# Editing an antibody Fv against an archaeal 16S rRNA aminocarboxypropyltransferase

The target was an archaeal 16S rRNA aminocarboxypropyltransferase, an enzyme that modifies ribosomal RNA. Its site combined hydrophobic loop residues with helices rich in charged side chains. All structures and binding outcomes were computed, and none was tested experimentally.

Target sequence: MECHVRYEGDDDPEKCTARKLARFDLVALHNSARETPSGIVLDPHAEQALSPADRRDADNRVVALDCSWETADAERFSLRGPHRALPFLVAANPVNYGTPFQLTTAEALAGACCVLGERDVAETLLSKFRWGHTFLELNDEPLRRYAACADSAEVVAVQSEYLADAD

Starting Fv: VH: EVQLVESGGDLVKPGGSLKLSCAASRFTFGGRSMSWVRQTPDKRLEWVATISYDGGSTYYPDSVKGRFTISRDNAKNTLYLQMSSLRSEDTAMYYCARFFMALFKYWGQGTSVTVSS VL: DVVMTQTPLSLPVSLGDQASISCRSSQSELQSNGIPIIHWYLQKPGQSPKVLMYKASNRASGVSDRFSGSGSGTDFTLKISRVEAEDLGVYFCSQWLGRITTFGAGTKLELK

Computed backbone of the complex, before any changes:
Amino acid sequence: MECHVRYEGDDDPEKCTARKLARFDLVALHNSARETPSGIVLDPHAEQALSPADRRDADNRVVALDCSWETADAERFSLRGPHRALPFLVAANPVNYGTPFQLTTAEALAGACCVLGERDVAETLLSKFRWGHTFLELNDEPLRRYAACADSAEVVAVQSEYLADAD
Amino acid sequence: EVQLVESGGDLVKPGGSLKLSCAASRFTFGGRSMSWVRQTPDKRLEWVATISYDGGSTYYPDSVKGRFTISRDNAKNTLYLQMSSLRSEDTAMYYCARFFMALFKYWGQGTSVTVSS
Amino acid sequence: DVVMTQTPLSLPVSLGDQASISCRSSQSELQSNGIPIIHWYLQKPGQSPKVLMYKASNRASGVSDRFSGSGSGTDFTLKISRVEAEDLGVYFCSQWLGRITTFGAGTKLELK
């Protein structure tokens, strides 16, 4: 599984998880949608949840967005491949610790890899962060259940159980 | 509302064995991780074991590892705790709990285990 | 090896008082293994523990806004702005880290 990031570069470089992963050659950064290769685009506004069924259409690539909402919206149709929203997951990063859906780029890529059956890739990505293994431990049950789903509808059914529990 | 009912607590001699049960209802038991947590006579709480929703992963603190085994039967909506080599310090009220993201959200009423000669 | 140190162990109060309970984690054994998750539970007499606060500062459903939680790193605090009779009982903090849950020894909130 190749990990790619559409990257804008306006944030604090030392706090950016995408830049850290790129320094270790674990992700490729792209400064434009045109340069970004085709793959599953992790898009929080997508109508369909990511599921194991997406492995067939992935070209073995996942693309995270690490840019402003305005840039992501403007480039939405230039990013090639299916757009998918991550299902319910809880952040382990220090900024958004314990908060649903407030994932860093590293967490988003790792969560996507887990849902797609590439847990080894997720572990490698997260090994670069002190909080990284906490993300997998905290989300262990939902990630395993999502990875066992056949399609997006089943993933949505599973996430609905966790949304009901999150109060 | 979630319902958890523990049973099987008893008086047991040191070195003995005991199997606790927890009957779960009013939720999809086979989709949720479950735990045992105990409360000793001095009112301290101690996590004892956790099992994943499908039974594929189990976790224990060092104090019970190798002596206690958590298991589940999803067809019967039942959680188990097999305890062996029991010691006086295992005397406690044993609670069944539903585990979610590091949180014991729902607890049963408990079953009492006394280890004494 | 994680120890959760909870203070005080007993907290006598009058109704209407402000109360404060402290919880400290032993950092040295688990500093390299991620960030701990802290919860608070209340056990009323004759009852099982119930979730009071989750992730340090979030109130569980049905918990009064008189309860607030704060803290970071290894030091966490639970505050009750005005103690009512229904608040009496034993308060436990918990830490989850590295798949291990550890509880504090408890603080008994009781009338003077």

Numbering ran sequentially along each chain. Binder residues are marked VH or VL, and unmarked residues belong to the target. The starting Fv served as the first lead.

## Round 1

VH changed from G to S at position 31 and M to L at position 101. The glycine backbone had hydrogen-bonded to R145, while the methionine lay against F88, V90 and L138. The variant was predicted to hold the target more loosely than the current lead. No reliable pose emerged, leaving the cause unclear.

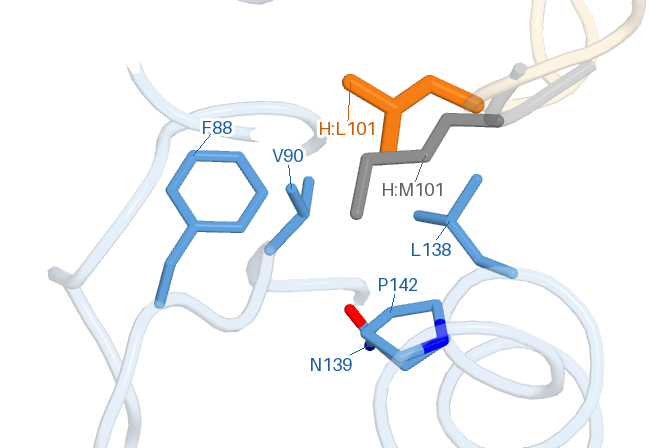
VH M to L at position 101 near F88, V90 and L138, with old side chains gray, new ones orange and target residues blue. These views use one predicted model apiece and draw its polar contacts as dashes; the text counts only contacts that most of the models share.

## Round 2

VH changed from M to V at position 101, and VL from I to V at positions 35 and 37. The methionine had touched F88, V90 and L138. Both isoleucines had met Y97 through packing and backbone hydrogen bonds, with VL I35 also touching P94 and W131, and VL I37 touching L138.

In predicted binding, this variant was far superior and became the current lead. VH V101 retained V90 and L138, and VL V37 retained L138. VL V35 now packed against R130, W131 and T134, its backbone hydrogen-bonding to T134. Smaller hydrophobic side chains may have let the loops settle differently, although no edit was isolated.

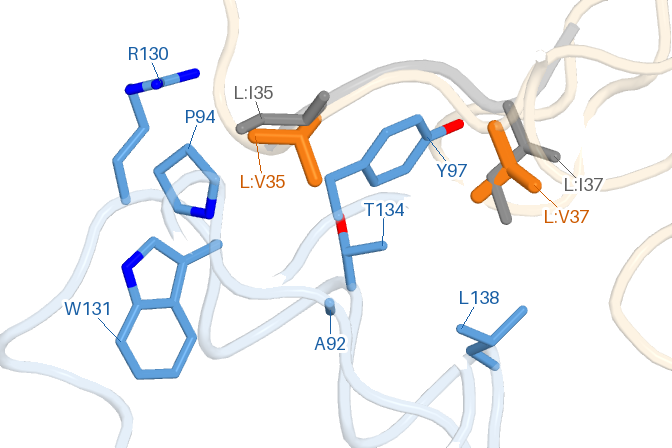
VL I to V at positions 35 and 37 near Y97, W131, T134 and L138.

## Round 3

The edits were F to R at position 100 of VH, which had packed against F88, Y162 and D165, and A to S at position 56 of VL, which had grazed Y97. The variant was expected to grip far less tightly than the current lead. Its placement was uncertain, but a charge may have suited the aromatic patch poorly.

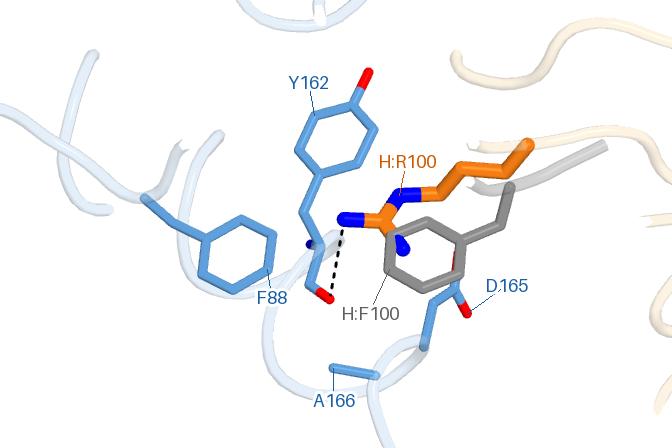
VH F to R at position 100 near F88, Y162 and D165.

## Round 4

VH changed from F to L at position 100, removing the ring beside F88 and Y162. VL changed from N to R at position 58, which had hydrogen-bonded to the target's G98 backbone, and G to T at position 98, which had brushed E137. The complex was predicted to form far less readily. No dependable pose resulted, so lost aromatic packing and a lost hydrogen bond remained only possible causes.

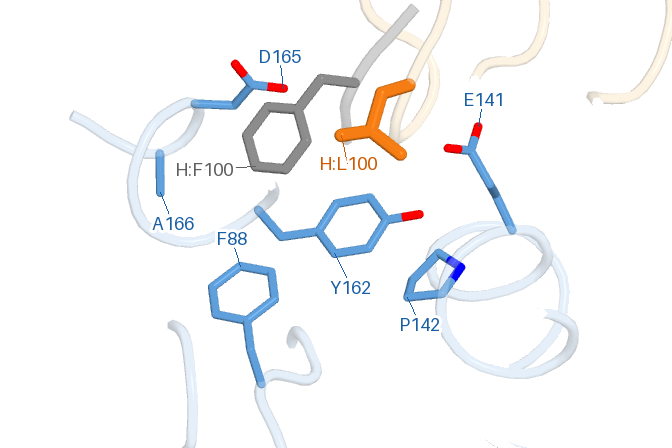
VH F to L at position 100 near F88, Y162 and D165.

## Round 5

The edits were G to P at position 31 of VH and Y to E at framework position 54 of VL. The old residues had hydrogen-bonded to R145 and the A166 backbone, respectively. Modelled binding was far worse, with no trustworthy pose. Proline could have distorted CDR-H1, or glutamate could have been repelled by the target's acidic tail.

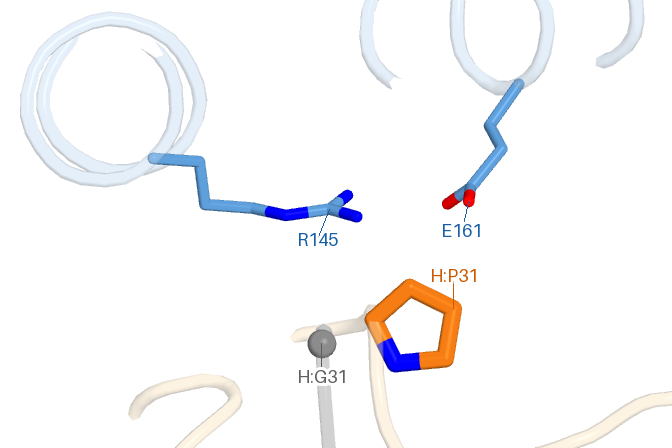
VH G to P at position 31 near R145 and E161.

## Round 6

VH changed from F to M at position 100 and K to G at position 105. The phenylalanine had touched F88, Y162 and D165, while the lysine had packed against D165 and hydrogen-bonded to its backbone. Predicted affinity fell sharply. The pose was unresolved, but weakening neighbouring holds on D165 together may have been costly.

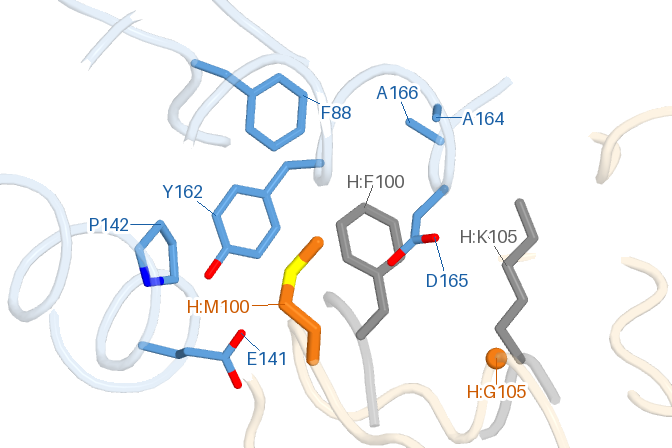
VH F to M at position 100 and K to G at position 105 near F88, Y162 and D165.

## Round 7

VL changed from G to F at position 34, V to D at position 37 and G to L at position 98. VL G34 had skimmed R130 and T134, VL V37 had packed against L138, and VL G98 had grazed E137. The variant was predicted to hold on far more loosely than the current lead. No convincing pose emerged; crowding in CDR-L1 or a charge beside L138 were plausible causes.

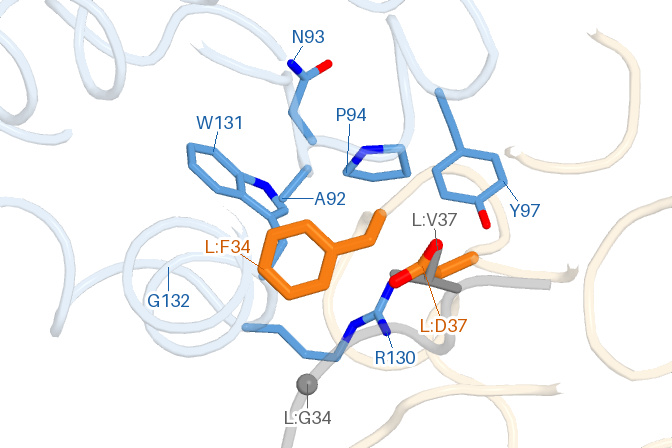
VL G to F at position 34 and V to D at position 37, overlaid on the earlier pose near Y97, R130 and W131.

## Round 8

VH changed from T to N at position 28, which had hardly reached E161, and Y to F at position 53, which had rested on R145. The pair was computed to make the binder superior, and it became the current lead. VH N28 hydrogen-bonded to E161, VH F53 packed across E141, R144 and R145, and VH D54 gained a salt bridge to R144. Either the new amide or a better-seated ring could have helped.

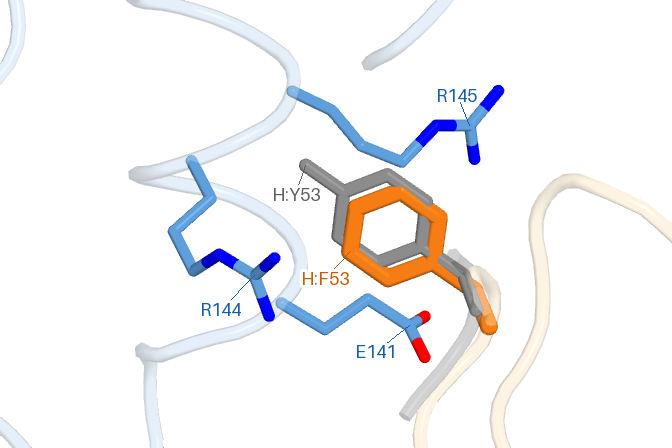
VH Y to F at position 53 near E141, R144 and R145.

## Round 9

VL changed from G to H at position 98 and R to Y at position 99. The glycine had only brushed E137, whereas the arginine had packed against it. The variant was expected to grip more tightly and became the current lead. VL H98 hydrogen-bonded to E137 through backbone and side chain, while VL Y99 maintained the packing. Fuller engagement of this glutamate apparently outweighed the loss of VL V37 packing on L138.

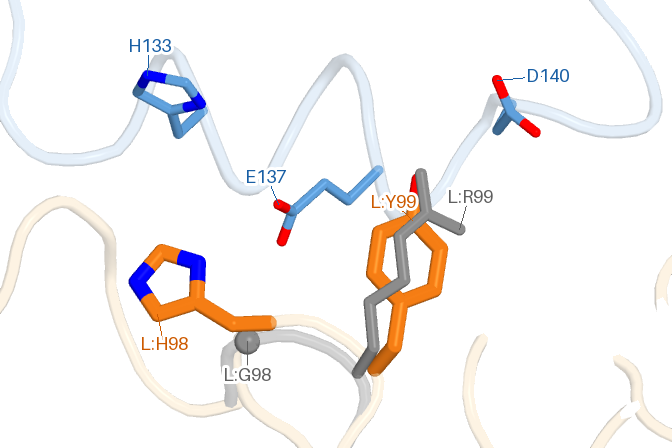
VL G to H at position 98 and R to Y at position 99 near H133, E137 and D140.

## Round 10

The edits were R to K at position 32 of VH and V to L at position 37 of VL. The arginine had formed salt bridges with E141 and D165 and packed against Y162; the valine had grazed T134 and L138. The modelled complex formed less readily than with the current lead. VH K32 paired with E161 instead, VH R98 switched from D165 to E141, and VL L37 reached Y97. Lysine perhaps could not span the acids as arginine's broader tip had.

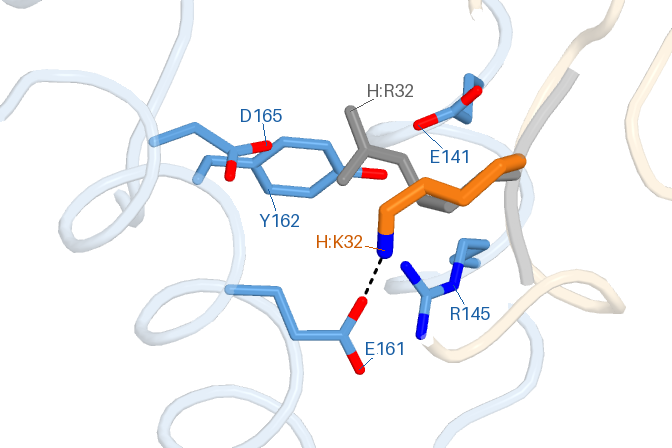
VH R to K at position 32 near E141, E161, Y162 and D165.

## Round 11

VH changed from G to S at position 31, whose backbone had bonded to R145, and VL from Y to R at position 99, which had lain against E137. The variant was predicted to bind far worse. VH S31 added a hydrogen bond to R145 and VL R99 formed a salt bridge with D140, but VH N28 lost its bond to E161 and VL H98 its bonds to E137. The gains seemingly failed to offset these losses.

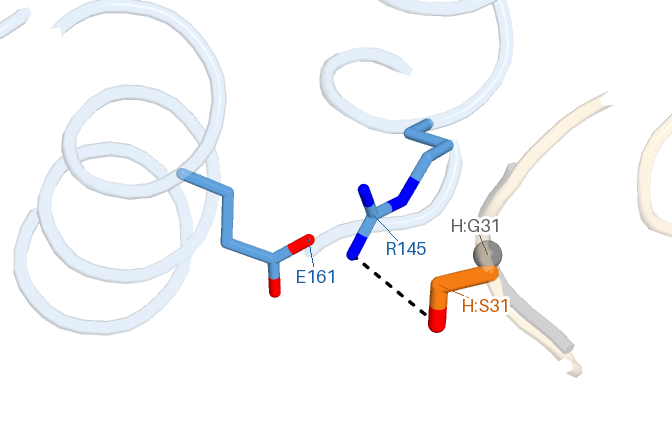
VH G to S at position 31 near R145 and E161.

## Round 12

VL changed from Y to L at position 54, which had lightly touched P100 and A166, and Y to S at position 99, which had covered E137. Computed affinity weakened greatly. Neither replacement kept a stable contact, and VH F100 and VH K105 stopped packing against D165. The smaller side chains probably could not reach the target.

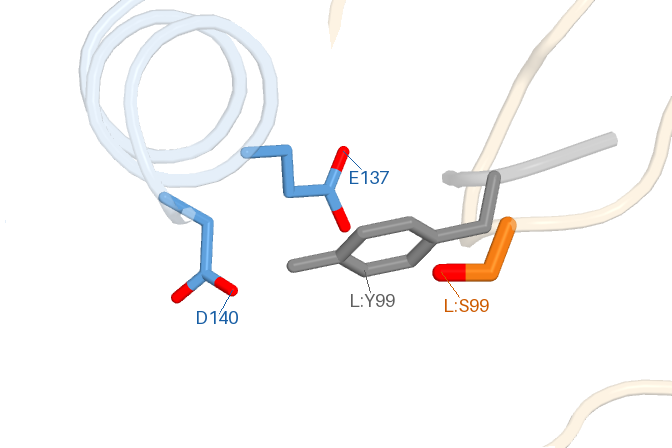
VL Y to S at position 99 near E137 and D140.

## Round 13

VH changed from F to M at position 100, which had touched F88, Y162 and D165, and V to F at position 101, which had touched V90 and L138. The variant was predicted to hold on about as tightly as the current lead, which was retained. VH M100 kept Y162 and D165, while VH F101 spread across F88, V90, L138, P142 and Y162. The relocated ring may have compensated, an option absent in round 6.

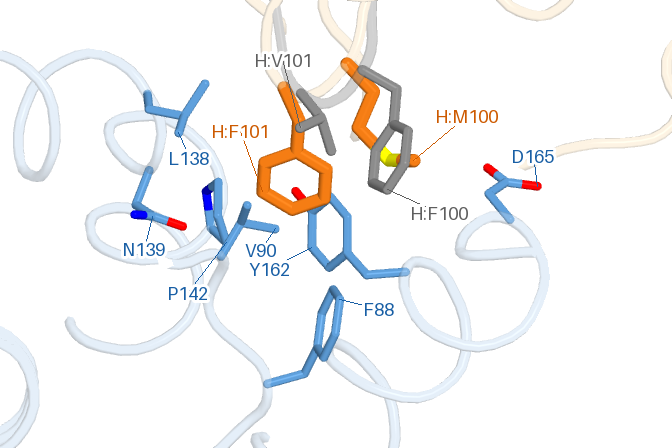
VH F to M at position 100 and V to F at position 101 near F88, V90, L138 and Y162.

## Round 14

VL changed from S to G at position 57, which had skimmed the target's G98, and S to T at position 61, which had rested against D167. Predicted binding was on par with the current lead, and the edits were not kept. VL G57 made no lasting contact, while VL T61 added a hydrogen bond to the D167 backbone. These peripheral contacts appeared to matter little.

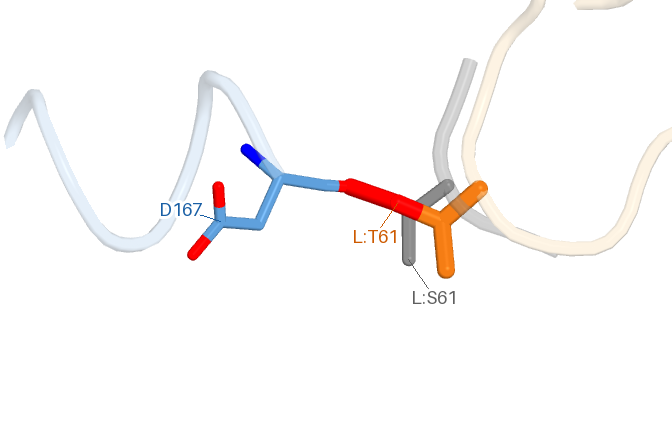
VL S to T at position 61 near D167.

## Round 15

VH changed from G to S at position 31, which had bonded to R145, and F to V at position 100, which had touched F88, Y162 and D165. The expected grip was far looser than the current lead's. VH S31 bonded to E161 instead, VH N28 lost its bond there, and VH V100 retained only D165. Both a disturbed CDR-H1 and lost aromatic packing may have contributed.

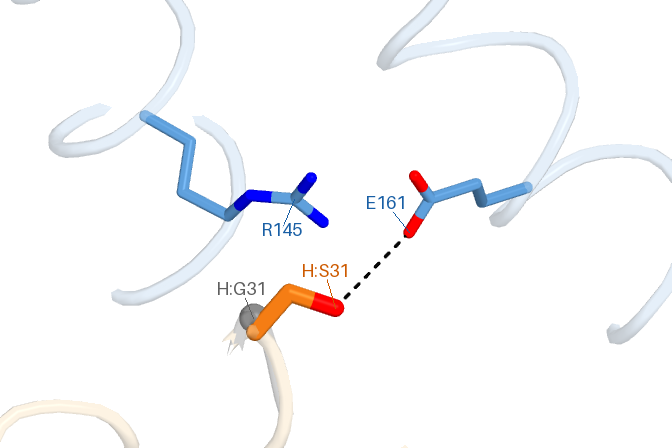
VH G to S at position 31 near R145 and E161.

## What the target favored

The best design came from round 9 and was predicted to bind far better than the start. It carried VH N28, F53 and V101, together with VL V35, V37, H98 and Y99.

Final Fv: VH: EVQLVESGGDLVKPGGSLKLSCAASRFNFGGRSMSWVRQTPDKRLEWVATISFDGGSTYYPDSVKGRFTISRDNAKNTLYLQMSSLRSEDTAMYYCARFFVALFKYWGQGTSVTVSS VL: DVVMTQTPLSLPVSLGDQASISCRSSQSELQSNGVPVIHWYLQKPGQSPKVLMYKASNRASGVSDRFSGSGSGTDFTLKISRVEAEDLGVYFCSQWLHYITTFGAGTKLELK

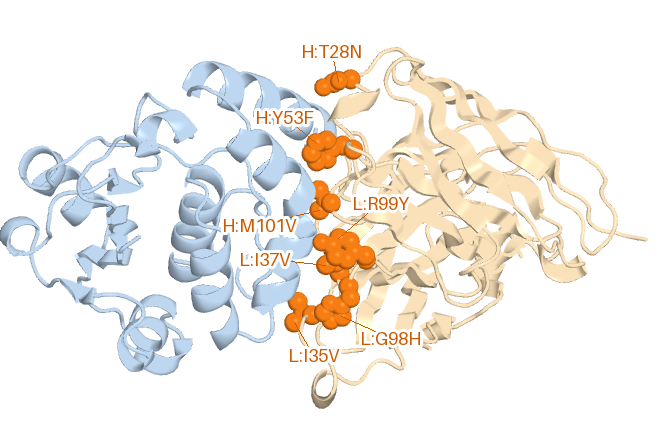
The final complex, with the target pale blue, the binder pale orange and side chains differing from the start as orange spheres.

The predictions favored an aromatic ring against F88 and Y162, supplied by VH F100 or, with methionine there, VH F101. Compact hydrophobic residues suited V90 and L138 (VH V101) and W131 and T134 (VL V35). The acids E141 and D165 were served by VH R32, with VH R98 and VH K105 also holding D165. Hydrogen-bond donors suited E161 (VH N28) and E137 (VL H98, beside the ring of VL Y99), while VH F53 and VH D54 engaged R144.

Because edits came in groups, individual preferences remained inferences. The predictions argued against replacing VH G31 or VL Y99, removing the CDR-H3 ring without compensation, shortening VH R32, and placing acids at VL positions 37 or 54.